The starting design was a 64-residue helical minibinder set against a sheet and the neighbouring loops of an amidase domain-containing protein from Paenibacillus. All structures and binding outcomes here were computed, and none was tested by experiment.

Target sequence: MELRLEDTRNLRSKAWPNSGVGDRAYLKSLKEAALKGALPGRTDVKIGMTLQNAQKKLGKPTSRSNEEWGAFYYYSKFGVGFDSYMHELTNKSRIAVFDLYNEKQNLSPWNVKIWMGKPSSEYYNEVVGGYEMVYELGNHAIVFNYEEEEDLIDFTSIY

Starting binder sequence: MSEEKREAAKEIVRETLASLREQGVTEPTEAEVKTEAYKIYGARKFPMIVGLYLAEILEEVQAE

A model of the two together, with the target as the first chain:
């Protein structure tokens, strides 16, 4: 939904670092899920799971599209990306990424670093047009996406 | 994984290993490969193309 991006932008213009109440608990829960490769709040859905099993657990997506590097199924609060493009997508295709949309409002890159420590890497991605702040966690990673240092996290990805 | 995507994954790993060698890292851990690849290719392209298959692709490339 387009309103999620606009809502996030409006909140960023109003939010400051000291508005991060509950950030520690949220980030701890997110890190615990990511260490298992699990969708937060849905520990029975994991990176590497087949499309067949994922759809059995999650049901029908609200929409689908090809992204540049794989097919995505979109749900209201998250997206699920696969290791195959849409034209090659089968029941055996595997989940490669979870995108988490607006799950924790008012989360800033600064607050993430306070509670999660130094990221594994952090850089501007010209192709995406934003910063990627990467936390490697075993065989998985959390990536926090934001446009500017003063902004809020736009969305978070788990790989 | 399609053959085209597999070849792209190999090229990503080859270039990442080359970059690490230029930095003096000749026996990188899988974690060091990931960190460098994120920096070179970004946190969307690298994990979507290589992620689930990194250990396999890394083993194949290192055997070349």
């Amino acid at each position: 939904m387009e309103l999620r991006l606009e809502d996030t932008r409006n909140l960023r213009s109003k939010a400051w670092p000291n508005s991060g109440v509950g950030d520690r608990a949220y980030l701890k829960s997110l890190k615990e899920a990511a260490l298992k490769g699990a969708l937060p709040g849905r520990t029975d859905v994991k990176i590497g799971m087949t499309l067949q099993n994922a759809q059995k657990k999650l049901g029908k997506p609200t929409s689908r599209s090809n992204e540049e590097w794989g097919a995505f199924y979109y749900y209201s609060k998250f997206g699920v990306g696969f290791d195959s493009y849409m034209h090659e997508l089968t029941n055996k295709s595997r989940i490669a990424v979870f995108d988490l949309y607006n799950e924790k409002q008012n989360l800033s890159p600064w607050n993430v670093k306070i509670w999660m420590g130094k990221p594994s890497s952090e850089y501007y991605n010209e192709v995406v047009g934003g910063y990627e702040m990467v936390y490697e966690l075993g065989n998985h990673a959390i990536v926090f996406n934001y446009e500017e240092e003063e902004d809020l996290i736009d969305f978070t990805s788990i790989y | 994984m399609s053959e085209e995507k597999r070849e792209a994954a190999k090229e990503i790993v080859r270039e990442t290993l080359a970059s690490l060698r230029e930095q003096g890292v000749t026996e990188p851990t899988e974690a060091e490969v990931k960190t460098e690849a994120y920096k070179i290719y970004g946190a969307r392209k690298f994990p979507m193309i290589v992620g689930l298959y990194l250990a396999e692709i890394l083993e194949e490339v290192q055997a070349e």

On the binder's first helix, K5 hydrogen-bonded to the backbone of target W69 and D83. The second helix laid Y38 against target V134 and E136. On the third, A43 made backbone hydrogen bonds to target Y123, E132 and Y159, R44 formed a salt bridge with target D99, and M48 nestled among target W69, F72, V97 and Y159. In the following loop, L52 and Y53 met target D83. This design was the initial template, the best design so far, on which each round's substitutions were made and against which they were judged.

The first round tried L52Y, under which interaction with the target was predicted to be strongly disfavoured. The leucine had rested on target D83, R94 and A96, whereas tyrosine lay against target I47 and G48. The larger ring may not have fitted the leucine's niche.

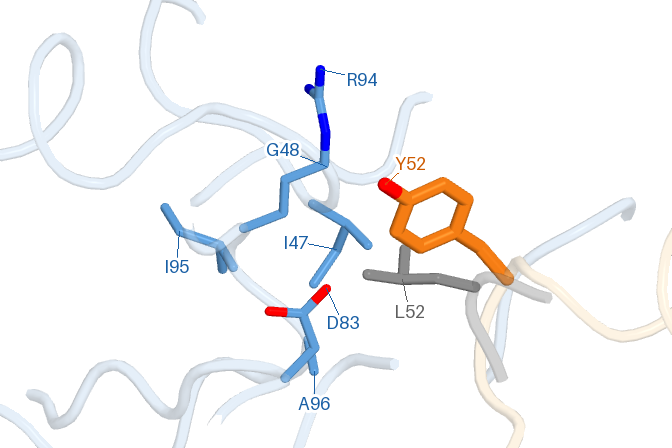
L52Y near target I47, G48, D83, R94 and A96, with the old side chain gray, the new one orange and target residues blue. Here and below, any dashes link polar atoms that lie close in one sampled model; the description keeps to bonds found in a majority of the models.

My read on S2R+Y38I+G42L in round two was a large loss in predicted affinity. No reliable bound arrangement emerged. Binder S2 and G42 had only grazed the target, but Y38 had covered target V134. Losing that ring or crowding the glycine's position could each have hurt.

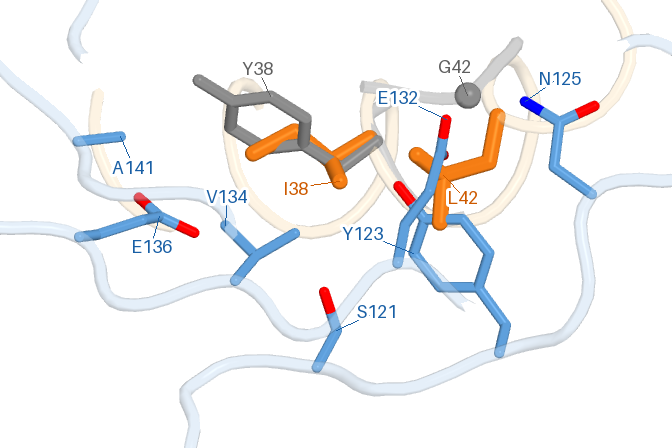
Y38I and G42L laid onto the template's pose, near target Y123, N125, E132, V134 and E136.

Round three's K5V+R44L+K45E, benchmarked against the template, ranked far lower for predicted binding. Its placement was uncertain. It removed three positive charges from the binder, including the partner of target D99, along with the lysine that had bonded to the target's backbone. Their separate effects could not be told apart.

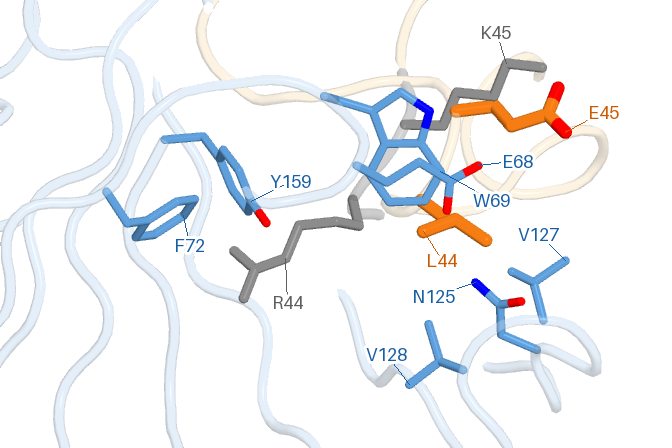
R44L and K45E laid onto the template's pose, near target E68, W69, F72 and Y159.

With A31N adopted in round four, the target was expected to be held much more weakly. This second-helix alanine had just brushed target E136, and asparagine made no lasting contact. Binder L52 also left target A96, but such small changes hardly explain the drop.

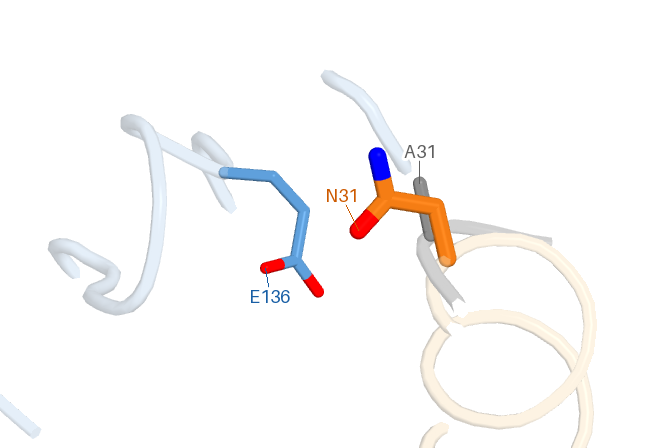
A31N beside target E136.

The computed verdict on K39R+R44I+I49Y in round five was sharply reduced binding. Binder position 39 stayed peripheral, and Y49 added hydrogen bonds to target Y85 and the backbone of E68. Binder I44 still touched target W69 but lost the links to D99 and Y159, which plausibly outweighed those additions.

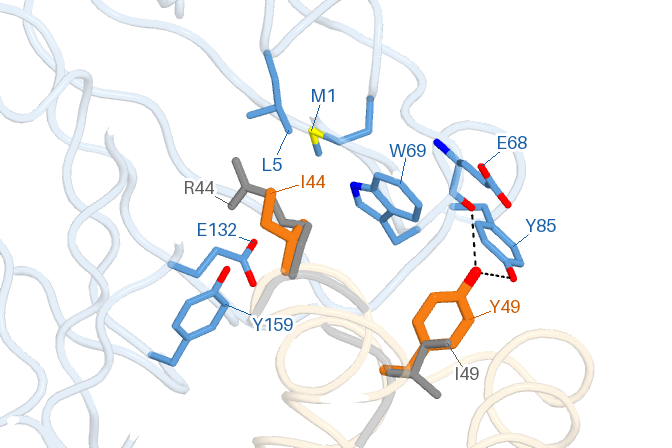
R44I and I49Y near target E68, W69, Y85 and Y159.

With Y38F in place in round six, predicted binding rose. Phenylalanine kept the backbone hydrogen bond to target Y123 and the packing on V134, while trading target E136 for A141. Removing the hydroxyl probably suited the ring to this nonpolar patch. The variant became the template.

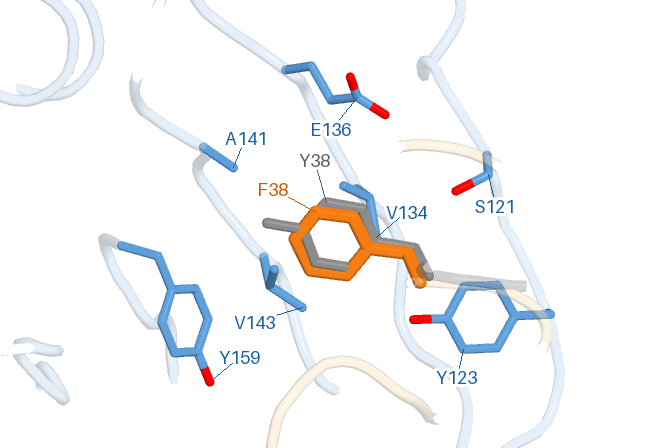
Y38F among target Y123, V134, E136 and A141.

Under round seven's K34R+R44M+M48F, the modelled interaction was heavily disfavoured. Binder R34 gained a salt bridge to target E136, and F48 sat in much the same hydrophobic hollow as the methionine. Binder M44, however, moved to target V128 and F155 and left D99 unpaired. A salt bridge elsewhere apparently could not compensate, though the rigid F48 may also have contributed.

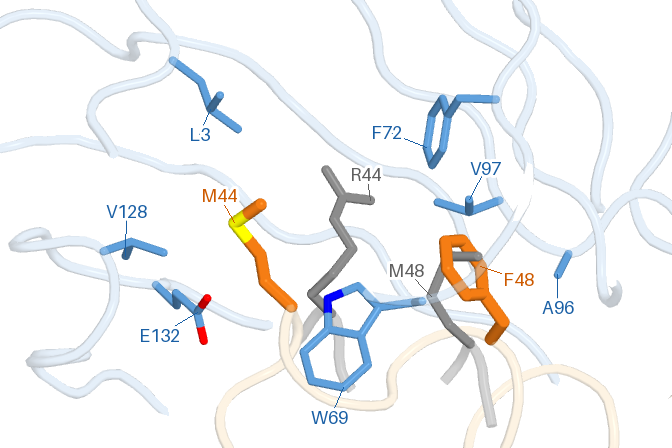
M48F and R44M near target W69, F72, A96, V97 and V128.

In round eight, I read S2V+F38A+I49A as a steep fall in predicted affinity. Binder V2 remained marginal and A49 still met target W69. Binder A38 lost both the packing on target V134 and the bond to Y123, and A43 lost its bond to Y123 too. The missing ring was the likeliest cause.

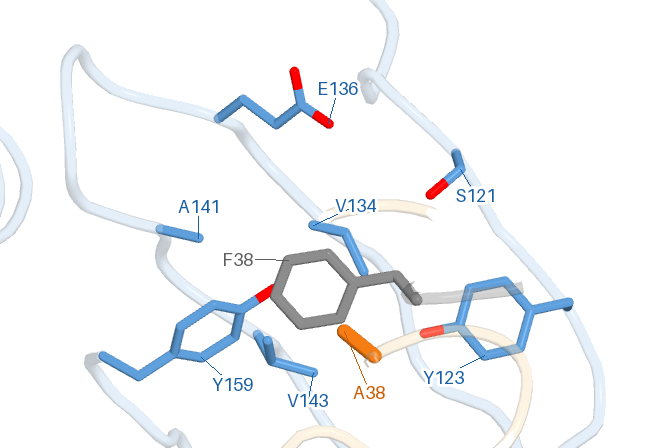
F38A near target Y123, V134, A141 and V143.

R44K alone, in round nine, ranked far below the template for computed binding. Arginine had linked target W69, D99 and Y159, and the lysine variant could not be placed with confidence. Lysine keeps the charge but is shorter and has fewer hydrogen-bond donors, which may have mattered in this template.

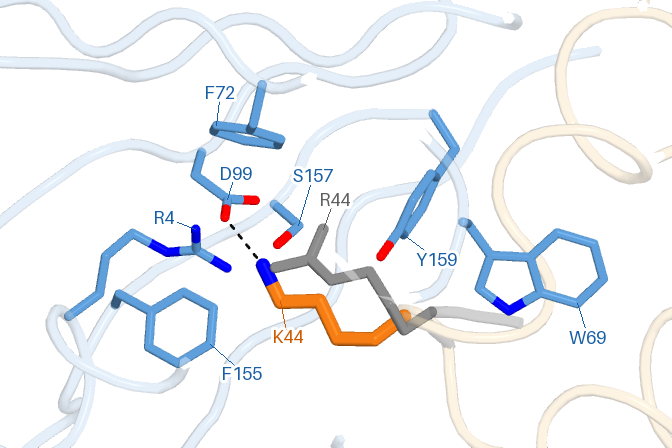
R44K near target W69, F72, D99 and Y159.

Adopting R44M+K45D+Y53L in round ten was predicted to loosen the hold on the target greatly. No dependable binding geometry was found. Methionine could not pair with target D99, aspartate offered little chain to lay on target W69, and leucine lacked the hydroxyl for bonding to target D83.

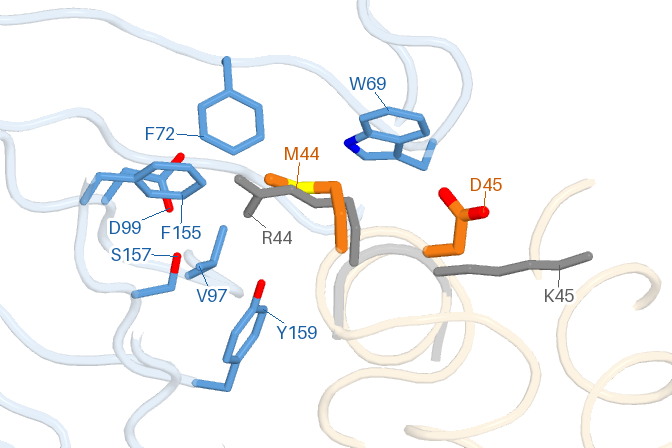
R44M and K45D near target W69, D99 and Y159.

For K34R+A43Y+Y53K in round eleven, the verdict was greatly reduced binding in the prediction. The complex was too uncertain for its contacts to be read. Binder A43 had sat close against target E132 and V143, where tyrosine may have lacked room, although the changes at binder K34 and Y53 also affected hydrogen-bonding residues.

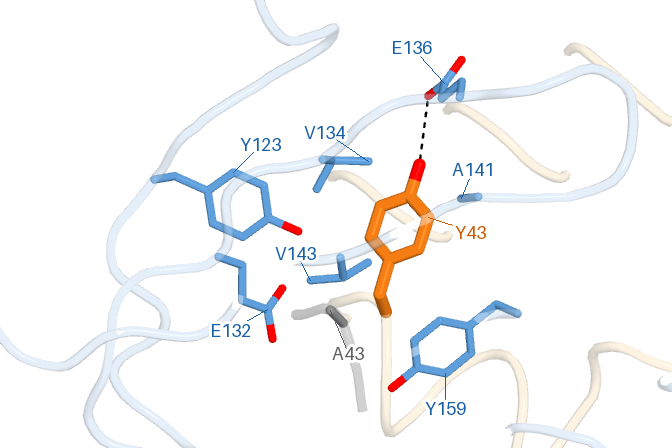
A43Y near target Y123, E132, V143 and Y159.

With round twelve's A43Y+L52E+Y53D in place, expected binding fell steeply. Again there was no trustworthy arrangement. Besides the bulk at binder position 43, the variant put two acids in the loop near target D83, so charge repulsion was another possible cause.

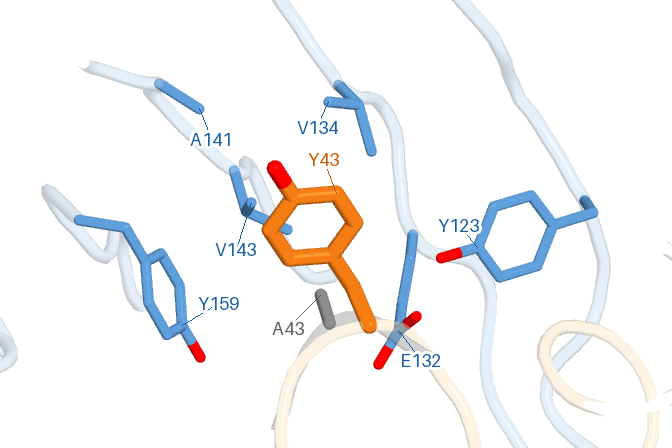
A43Y among target Y123, E132, V134 and V143.

Under T35L+R44K+P47S in round thirteen, the predicted interaction was favoured. Binder L35 replaced hydrogen bonds to target E136 with packing, and S47 stayed on target Y159. Binder K44 kept the D99 salt bridge and lay against target W69 and Y159, while the backbones of binder K39 and I40 gained bonds to target N125.

Since R44K alone had done badly, its effect seemed to depend on its companions. Replacing the rigid proline may have let the helix settle around the shorter lysine, but neither companion was tested alone. All three were carried forward.

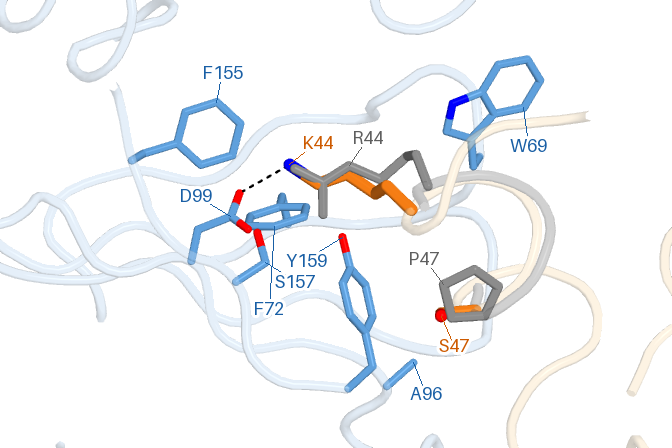
R44K and P47S near target W69, F72, D99 and Y159.

My reading of F38H+S47D+M48R in round fourteen was a major loss of predicted affinity. The binder found no convincing position. A more polar ring replaced the one on target V134, and charges replaced neutral residues on target Y159 and in the W69, F72 and V97 hollow. Shedding water from these groups would probably be costly.

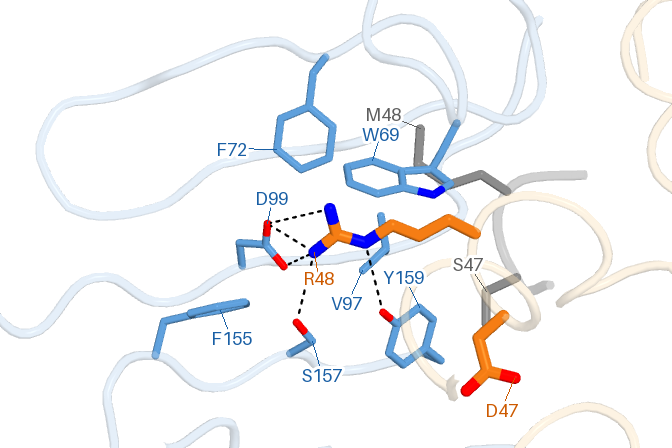
M48R and S47D near target W69, F72, V97 and Y159.

Set against the template, round fifteen's K39V+Y41F+I49M ranked about equally for predicted binding. Binder V39 kept the lysine's contacts with target Y123 and N125, F41 stayed at the fringe, and M49 still lay on target W69. These positions appeared tolerant, and the template was retained.

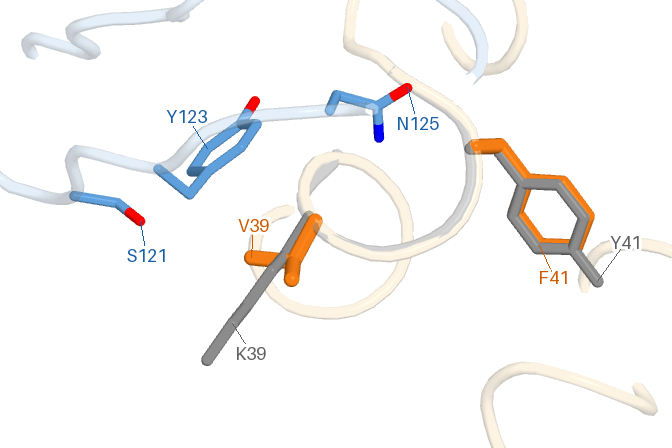
K39V and Y41F near target S121, Y123 and N125.

With K34E+K44A+S47D adopted in round sixteen, the modelled grip on the target was far weaker. The docking was unreliable. Binder K34 had by then made little contact, but alanine at 44 removed the partner of target D99 while an aspartate arrived nearby at 47, plausibly a poor match for this acidic site.

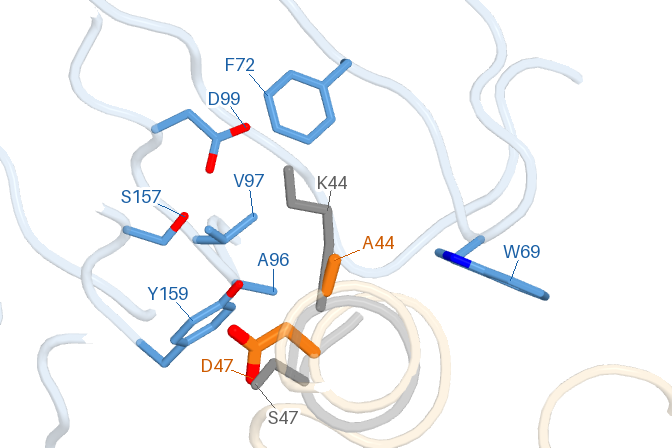
K44A and S47D laid onto the template's pose, near target W69, D99 and Y159.

The predicted verdict on A8I+K45E+I49N in round seventeen was improved binding. Binder I8 newly brushed target Y85, E45 lay on target W69 as the lysine had, and N49 loosened its contact with W69. Binder F38 gained packing on target Y123, while K5 let go of target D83. These mixed changes do not clearly explain the gain, though they suggest position 45 needed no positive charge. This variant became the template.

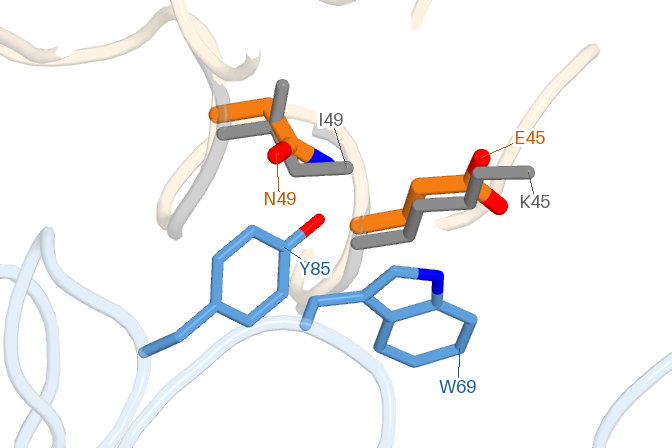
K45E and I49N beside target W69 and Y85.

With L35F+E45L+S47D in place in round eighteen, computed binding dropped sharply. Binder L45 stayed on target W69, but F35 spread onto target V134 and A141, and F38 lost its packing on target Y123, so the rings may have competed for space. Binder D47 sat against target A96 and Y159, an unpromising setting for a charge. Every variant carrying S47D fared badly, though it never appeared alone.

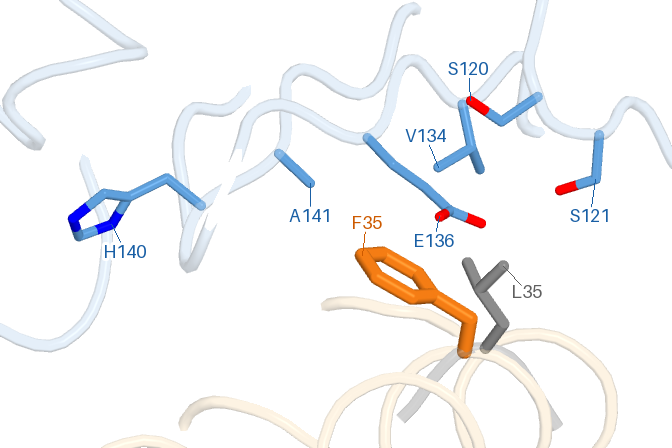
L35F near target S120, V134, E136 and A141.

The best design overall came from round seventeen and carried A8I+T35L+Y38F+R44K+K45E+P47S+I49N. It had a confidently modelled interface and ranked far above the start for predicted binding.

Final binder sequence: MSEEKREIAKEIVRETLASLREQGVTEPTEAEVKLEAFKIYGAKEFSMNVGLYLAEILEEVQAE

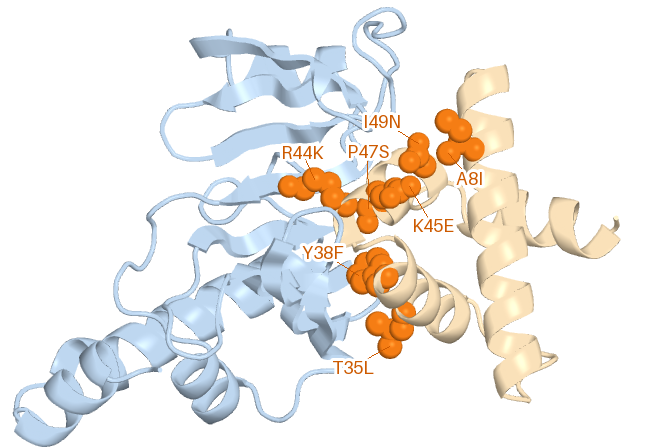
The final complex, with the target pale blue, the binder pale orange and the side chains that differ from the start as orange spheres.

For this target, the predictions favour a phenylalanine at binder position 38, over target V134 and Y123, and a positive charge at 44 for target D99. Arginine served there with the original neighbours, and lysine only once L35 and S47 were present. They also favour a small residue at binder 43, a flexible hydrophobic one at 48 for the target's W69, F72 and V97 hollow, leucine at 52, and a hydrogen-bonding tyrosine at 53 for target D83. The cases for 43, 48 and 53 rest on combined substitutions. Binder positions 39, 41, 45 and 49 appear more forgiving.

The predictions argue against a neutral residue at binder 44, charges at 47 or 48, and large rings at 35 or 43, again on combined evidence. Tyrosine at 52 and asparagine at 31 are best avoided too, since each alone was predicted to weaken binding greatly.